User: The target is an ETS domain-containing protein from Endopterygota, possibly just one domain of it.

Target sequence: MPASDITSGSGQIQLWQFLLELLSDSTNATCITWEGTNGEFKLTDPDEVARRWGERKSKPNMNYDKLSRALR

Starting antibody Fv, with VH and VL each numbered sequentially: VH: EVQLVESGGGLVQPGGSLRLSCAASGFTISSYSMHWVRQAPGKGLEWVASIRPSRGSTSYADSVKGRFTISADTSKNTAYLQMNSLRAEDTAVYYCARGARMFGNFYLLDSPFEYWGQGTLVTVSS VL: DIQMTQSPSSLSASVGDRVTITCRASQSITSYLAWYQQKPGKAPKLLIYSASSLESGVPSRFSGSRSGTDFTLTISSLQPEDFATYYCQQYYDYSSYTFGQGTKVEIK

Here is the predicted structure of the unmutated complex.
Amino acid sequence: MPASDITSGSGQIQLWQFLLELLSDSTNATCITWEGTNGEFKLTDPDEVARRWGERKSKPNMNYDKLSRALR
Amino acid sequence: EVQLVESGGGLVQPGGSLRLSCAASGFTISSYSMHWVRQAPGKGLEWVASIRPSRGSTSYADSVKGRFTISADTSKNTAYLQMNSLRAEDTAVYYCARGARMFGNFYLLDSPFEYWGQGTLVTVSS
Amino acid sequence: DIQMTQSPSSLSASVGDRVTITCRASQSITSYLAWYQQKPGKAPKLLIYSASSLESGVPSRFSGSRSGTDFTLTISSLQPEDFATYYCQQYYDYSSYTFGQGTKVEIK
Repeated sequence: MPASDITSGSGQIQLWQFLLELLSDSTNATCITWEGTNGEFKLTDPDEVARRWGERKSKPNMNYDKLSRALR
Repeated sequence: EVQLVESGGGLVQPGGSLRLSCAASGFTISSYSMHWVRQAPGKGLEWVASIRPSRGSTSYADSVKGRFTISADTSKNTAYLQMNSLRAEDTAVYYCARGARMFGNFYLLDSPFEYWGQGTLVTVSS
Repeated sequence: DIQMTQSPSSLSASVGDRVTITCRASQSITSYLAWYQQKPGKAPKLLIYSASSLESGVPSRFSGSRSGTDFTLTISSLQPEDFATYYCQQYYDYSSYTFGQGTKVEIK
């Protein structure tokens, strides 16, 4: 996926931008990866994705329960 | 108000064919994954088939692969299950269910079935 | 296929009882587990997703938990409208979804 969607440094990154940022680097496949047909993705380690999202947003209480609600 | 209305069930002989419809209202099926789940009388739930209409990707339970085809017509906001070479063990109530909403322009593959229709009965008997 | 072993197959309980239903996956499914309630003649209704997240409009007496591949649905104080059959479902394998065999909760 295109690396051009990596954040421009505002600090107001949205969840979809963050997920695309992770997906643009195949070394993150242990927690999130493109799978199935083009444009379909899987959180292979949803707790780790939530932890990283919490770090990015400076929200140490982020967990997958909260992330999964945002994904719906 | 989200609604899923299945139709097309009925009595059919073994070896016959039937086409089920799932008419959706209150949302656009192109934005969601759609699923068929069946329940034989007095038995539990069995997933049958899934489609992600915006990508055209499909999957099938082994028990129906090669005999059943799931499809979607987004202009009619309707999903379909074409059932061929029907067997007695295909007798069940068939439910249509809505799964994952697209997140942005992409599907998250891992999603529960959020809304269900009321089902349509298929009876395969001589 | 990922097997979902649900127990018990049935139980009898009184209004006000605490009810616990368990489901075990044959391999890791992370938190991709849903619980559904089904009343006779009706479609299933989603109660819990992501193992422990309560679906909107579902009473707070329902809760879910996970320990490894073991998942639990708990009803803290059973109400008359809770007599139904409950199913767990893994959605980790999006190409082969599987359900537990169901647990029927009956009035004692």

Expert: All structures and binding effects here are computed estimates that only experiments could confirm.

User: What does VH Y107F do?

Expert: Predicted binding is weaker. VH Tyr107, in CDR-H3, forms backbone hydrogen bonds with target Gly39 and Phe41 and rests against Glu40. Phenylalanine keeps all of this, and VH Ser57 gains a hydrogen bond to target Thr37, so the contacts do not explain the cost of removing the hydroxyl.

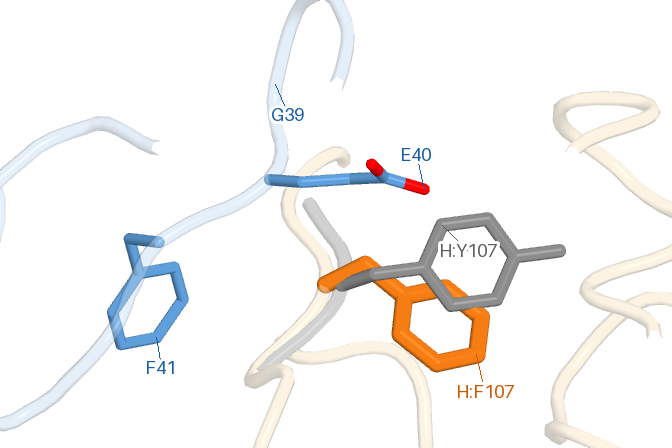
VH Y107F beside target Gly39, Glu40 and Phe41, with the old side chain gray, the new one orange and target residues blue. These views use one predicted model apiece and draw its polar contacts as dashes; the description keeps to bonds found in a majority of the models.

User: What about VH F103R + VL S53D?

Expert: This pair is predicted to impair binding greatly. VH Phe103 in CDR-H3 covers a hydrophobic patch of target Leu15, Trp16, Leu19 and Leu71, whereas arginine reaches only Trp16. In CDR-L2, VL Ser53 hydrogen-bonds to target Asp65. Aspartate there gains a salt bridge to target Arg69 but puts negative charge beside Asp65. Both the lost hydrophobic packing and the repulsion could contribute.

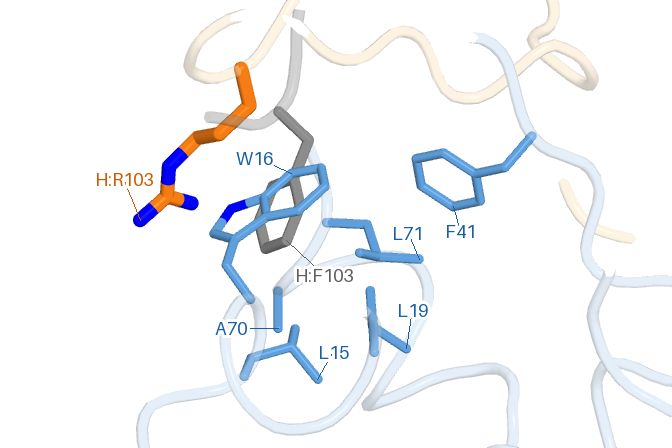
VH F103R with target Leu15, Trp16, Leu19 and Leu71.

User: How does VH D110E fare?

Expert: Predicted binding is stronger, and this variant becomes the baseline. VH Asp110 in CDR-H3 forms a salt bridge with target Lys42. Glutamate still lies against Lys42 but trades the bridge for a hydrogen bond to the backbone of target Leu43, while VL Tyr92 loses its contacts with Lys42. The extra methylene may let the carboxylate reach a better-placed partner.

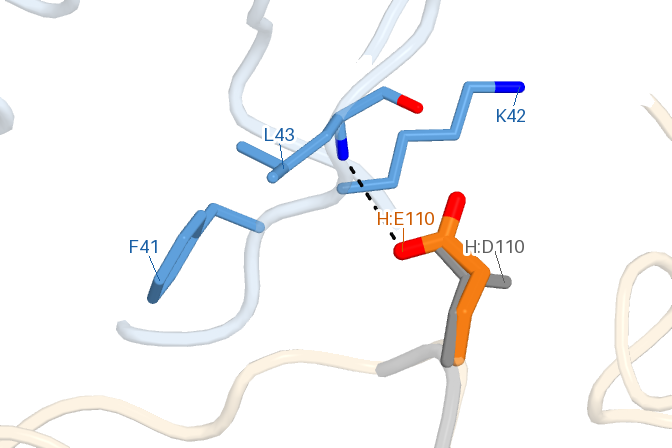
VH D110E with target Phe41, Lys42 and Leu43.

User: And VH Y107F on this baseline?

Expert: It is again predicted to impair binding. The backbone bonds to target Gly39 and Phe41 and the contact with Glu40 persist, and VH Ser57 again picks up target Thr37. Tyrosine is preferred in both backgrounds, for a reason the contacts do not reveal.

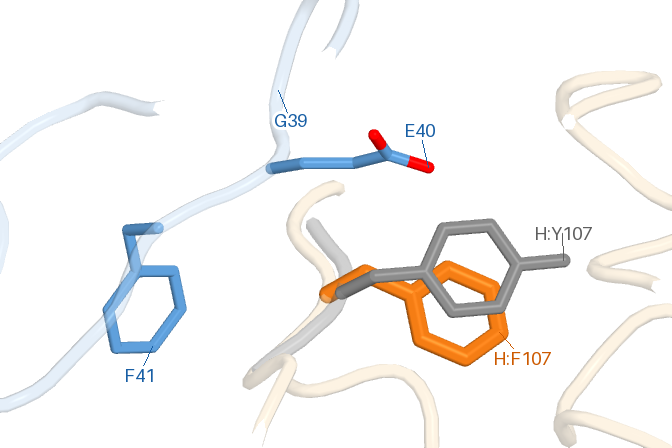
VH Y107F alongside target Gly39, Glu40 and Phe41.

User: What happens with VH L108A + VL Y49N?

Expert: Predicted binding is much weaker. VH Leu108 in CDR-H3 lies across target Phe41, Lys42 and Leu43, and alanine keeps only Phe41. The framework residue VL Tyr49 leans on target Ser68 and Arg72, while asparagine offers just a hydrogen bond to Arg72. Other contacts shift too: VH Arg55 lets go of target Asn38 and Glu40, and VL Tyr92 regains target Lys42. Reduced packing is a plausible cause, though the changes cannot be separated here.

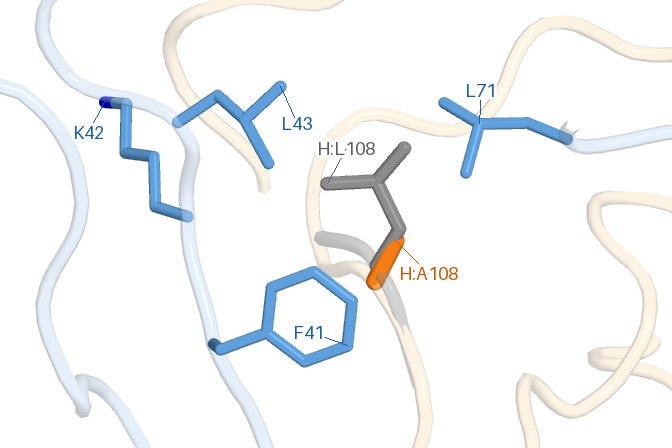
VH L108A with target Phe41, Lys42, Leu43 and Leu71.

User: What is the effect of VL S53Y?

Expert: The change is predicted to impair binding. The hydrogen bond from VL Ser53 to target Asp65 gives way to a tyrosine pressed against that aspartate, and VL Tyr49 loses touch with target Ser68. A small hydrogen-bond donor probably suits this carboxylate better than a bulky ring.

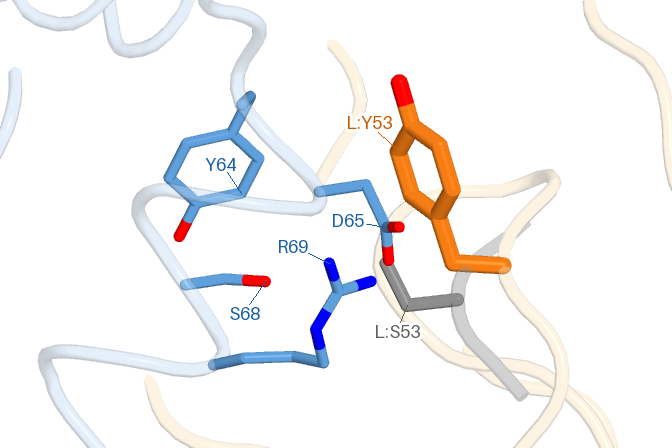
VL S53Y near target Tyr64, Asp65, Ser68 and Arg69.

User: And VH L108V?

Expert: Predicted binding is weaker. Like alanine, valine retains target Phe41 but loses Lys42 and Leu43. Since this change stands alone, it suggests that hydrophobic character is not enough at this position and that leucine's reach matters.

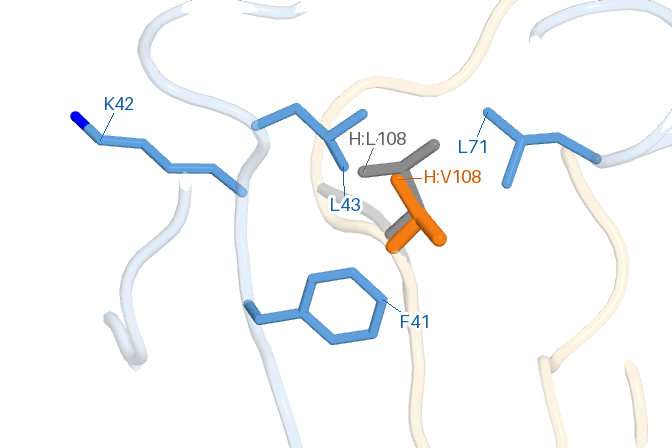
VH L108V with target Phe41, Lys42, Leu43 and Leu71.

User: How about VH R52K + VH L109E?

Expert: Predicted binding is far weaker, and the variant cannot be placed reliably on the target. In the baseline, VH Arg52 in CDR-H2 forms a salt bridge with target Glu40. VH Leu109 in CDR-H3 nestles against target Glu35, Glu40 and Phe41 and pairs its backbone with Phe41. Glutamate there would probably be repelled by the acidic neighbors, and lysine may not reproduce arginine's geometry.

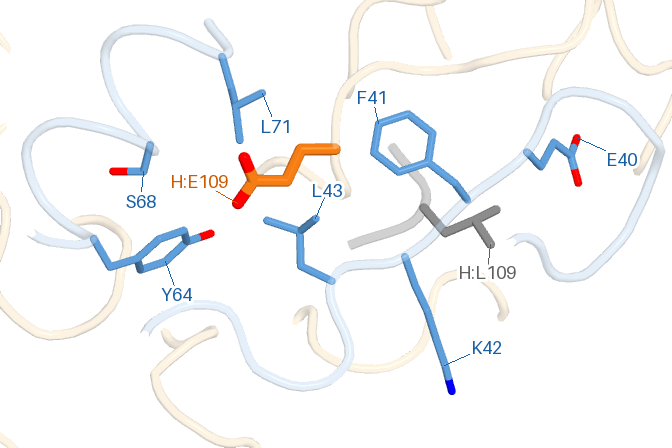
VH L109E, overlaid on the earlier design's pose, with target Glu40, Phe41, Lys42 and Leu43.

User: What does VH E114R + VL Y49V give?

Expert: Together they are predicted to impair binding severely. VH Glu114 in CDR-H3 makes a salt bridge with target Arg72, and arginine turns that attraction into a meeting of like charges. Valine at VL 49 loses tyrosine's contacts with target Ser68 and Arg72 and finds no lasting replacement. Both changes remove support around Arg72, so either could be responsible.

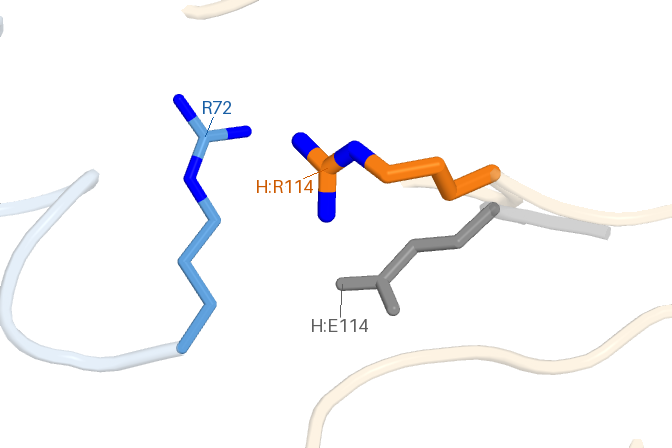
VH E114R next to target Arg72.

User: And VL L54R?

Expert: Predicted binding is essentially unchanged, so the baseline keeps leucine. VL Leu54 in CDR-L2 hydrogen-bonds through its backbone to target Arg69, while arginine makes no consistent contact with the target. That bond seems to contribute little.

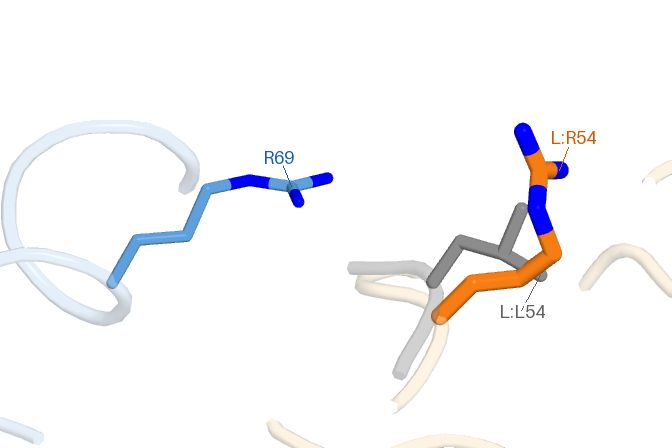
VL L54R near target Arg69.

User: What comes of VH F106R?

Expert: Predicted binding is much weaker, with no dependable model of the complex. VH Phe106 in CDR-H3 sits among target Leu20, Trp34, Gly39 and Phe41. This largely nonpolar site suits an aromatic ring and probably cannot repay the cost of stripping water from a charged group.

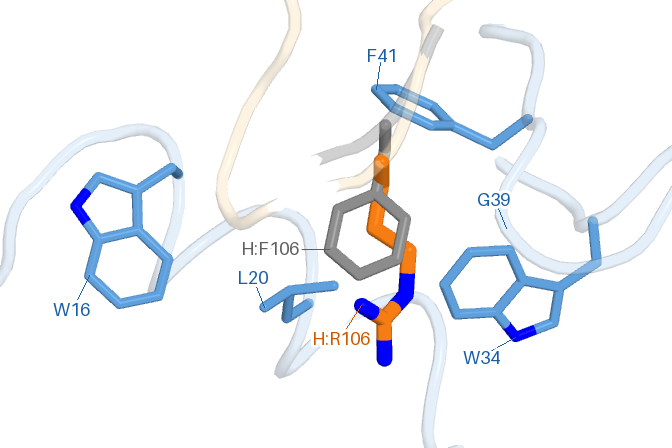
VH F106R with target Trp16, Leu20, Trp34, Gly39 and Phe41.

User: What about VH F103V + VL S50V?

Expert: The pair is predicted to improve binding, and both changes join the baseline. VH Val103 keeps target Trp16 and Leu71, gives up Leu15 and Leu19, and adds Phe41. Unlike arginine, it keeps this patch nonpolar. In CDR-L2, VL Val50 retains serine's contact with target Tyr64 and extends to Asp65. Elsewhere, VH Arg55 gains target Gly39, and VL Ser53 loses its bond to target Asp65. A closer fit at either site could explain the gain, so neither valine gets sole credit.

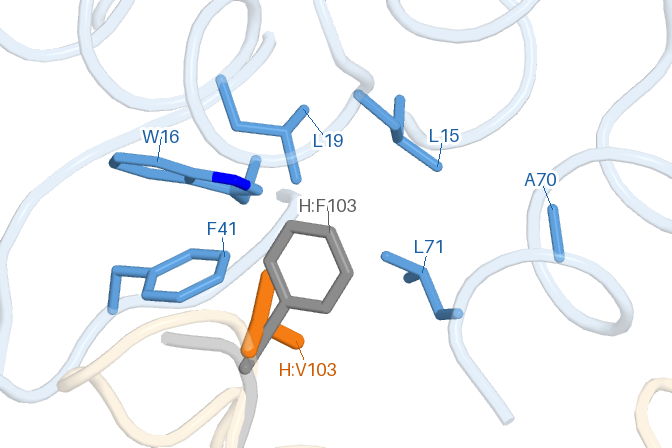
VH F103V with target Leu15, Trp16, Leu19, Phe41 and Leu71.

User: How does VH G104I + VH Y107F turn out?

Expert: Predicted binding is far weaker, and the binding mode becomes uncertain. VH Gly104 in CDR-H3 only grazes target Trp16, so isoleucine might crowd it or disfavor a loop shape that glycine allows. That could disturb the backbone pairing of VH 107 with target Gly39 and Phe41. Y107F is unfavorable alone in earlier baselines, however, and G104I is not isolated.

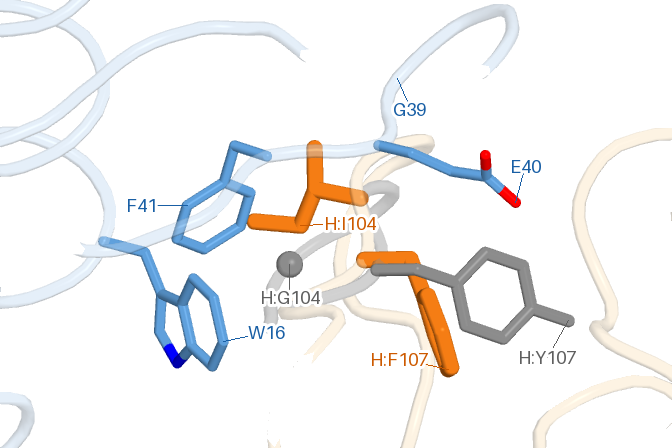
VH G104I + VH Y107F with target Trp16, Gly39, Glu40 and Phe41.

User: What does VH R52T do?

Expert: It is predicted to impair binding greatly. Threonine still touches target Glu40 and hydrogen-bonds to it, but arginine's salt bridge is gone. A neutral hydrogen bond appears to be a poor substitute for the charge pair.

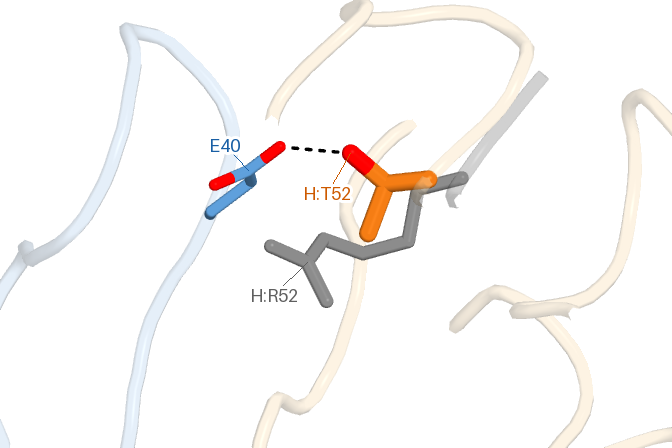
VH R52T beside target Glu40.

User: And VH R52Y?

Expert: Here too predicted binding is much weaker, this time without a trustworthy placement on the target. Tyrosine is large and polar but cannot form the salt bridge with target Glu40. Taken with threonine, this suggests that arginine's charged guanidinium group is what counts.

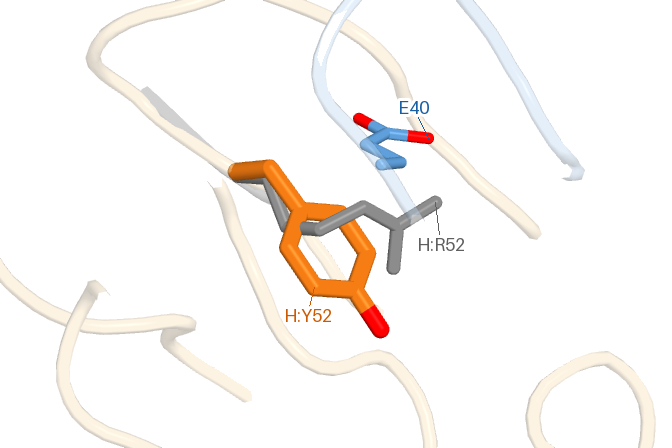
VH R52Y beside target Glu40.

User: What happens with VH L109A + VL S31F?

Expert: These changes are predicted to impair binding sharply, leaving the new contacts uncertain. Alanine could in principle keep the backbone bond to target Phe41, but it lacks most of the side chain that VH Leu109 lays against target Glu35, Glu40 and Phe41. VL Ser31 in CDR-L1 just brushes target Tyr64, where phenylalanine may not fit. Lost packing, crowding or both could be at work.

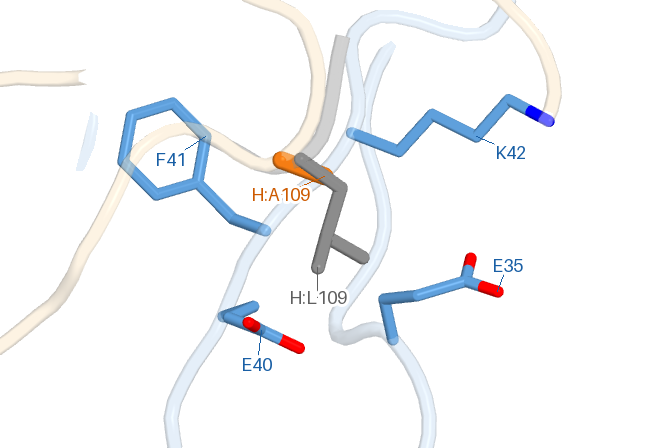
VH L109A with target Glu35, Glu40, Phe41 and Lys42.

User: How about VL Y49R?

Expert: Predicted binding is weaker. Arginine touches target Arg72 as tyrosine does, but brings a like charge, and VH Glu114 loses its salt bridge to Arg72. VL Val50 also leaves target Asp65, although VL Ser53 regains its bond there. The added positive charge probably disrupts the pairing around Arg72.

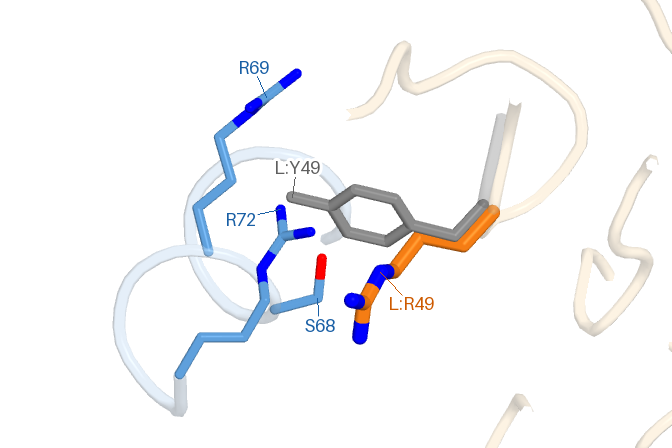
VL Y49R near target Ser68, Arg69 and Arg72.

User: Which design is best overall?

Expert: The one carrying VH F103V + VH D110E + VL S50V. Its predicted binding is stronger than that of the starting Fv, with moderate confidence in the modelled interface.

Final design: VH: EVQLVESGGGLVQPGGSLRLSCAASGFTISSYSMHWVRQAPGKGLEWVASIRPSRGSTSYADSVKGRFTISADTSKNTAYLQMNSLRAEDTAVYYCARGARMVGNFYLLESPFEYWGQGTLVTVSS VL: DIQMTQSPSSLSASVGDRVTITCRASQSITSYLAWYQQKPGKAPKLLIYVASSLESGVPSRFSGSRSGTDFTLTISSLQPEDFATYYCQQYYDYSSYTFGQGTKVEIK

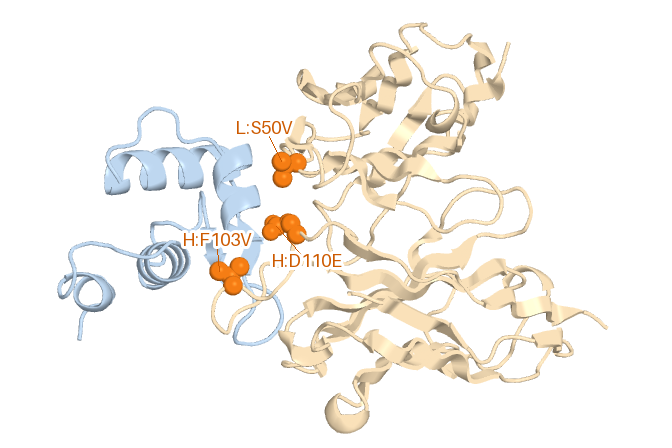
The whole final complex, with the target pale blue, the binder pale orange and the side chains that differ from the start as orange spheres.

User: What does this target want from a binder?

Expert: The predictions favor a CDR-H3 that pairs its backbone with target Gly39 and Phe41 through VH Tyr107 and Leu109, and covers the nearby surface with nonpolar side chains: phenylalanine at VH 106 and leucine at VH 108 and 109. Valine at VH 103 is favored together with valine at VL 50, as is glutamate at VH 110, which reaches the backbone of target Leu43.

Around that core, they favor complementary charges: VH Arg52 opposite target Glu40, and VH Glu114 opposite target Arg72, flanked by VL Tyr49 and the untested VL Glu55. Near target Asp65, serine is preferred at VL 53, though VL Ser52 supplies the hydrogen bond in the final design.

They disfavor charge in the hydrophobic patch, like charges facing each other, shorter replacements for the leucines and removal of the VH Tyr107 hydroxyl. Bulk at VH 104 or VL 31 also looks risky, but that evidence, like the evidence at VH 103, 109 and 114, comes only from paired changes.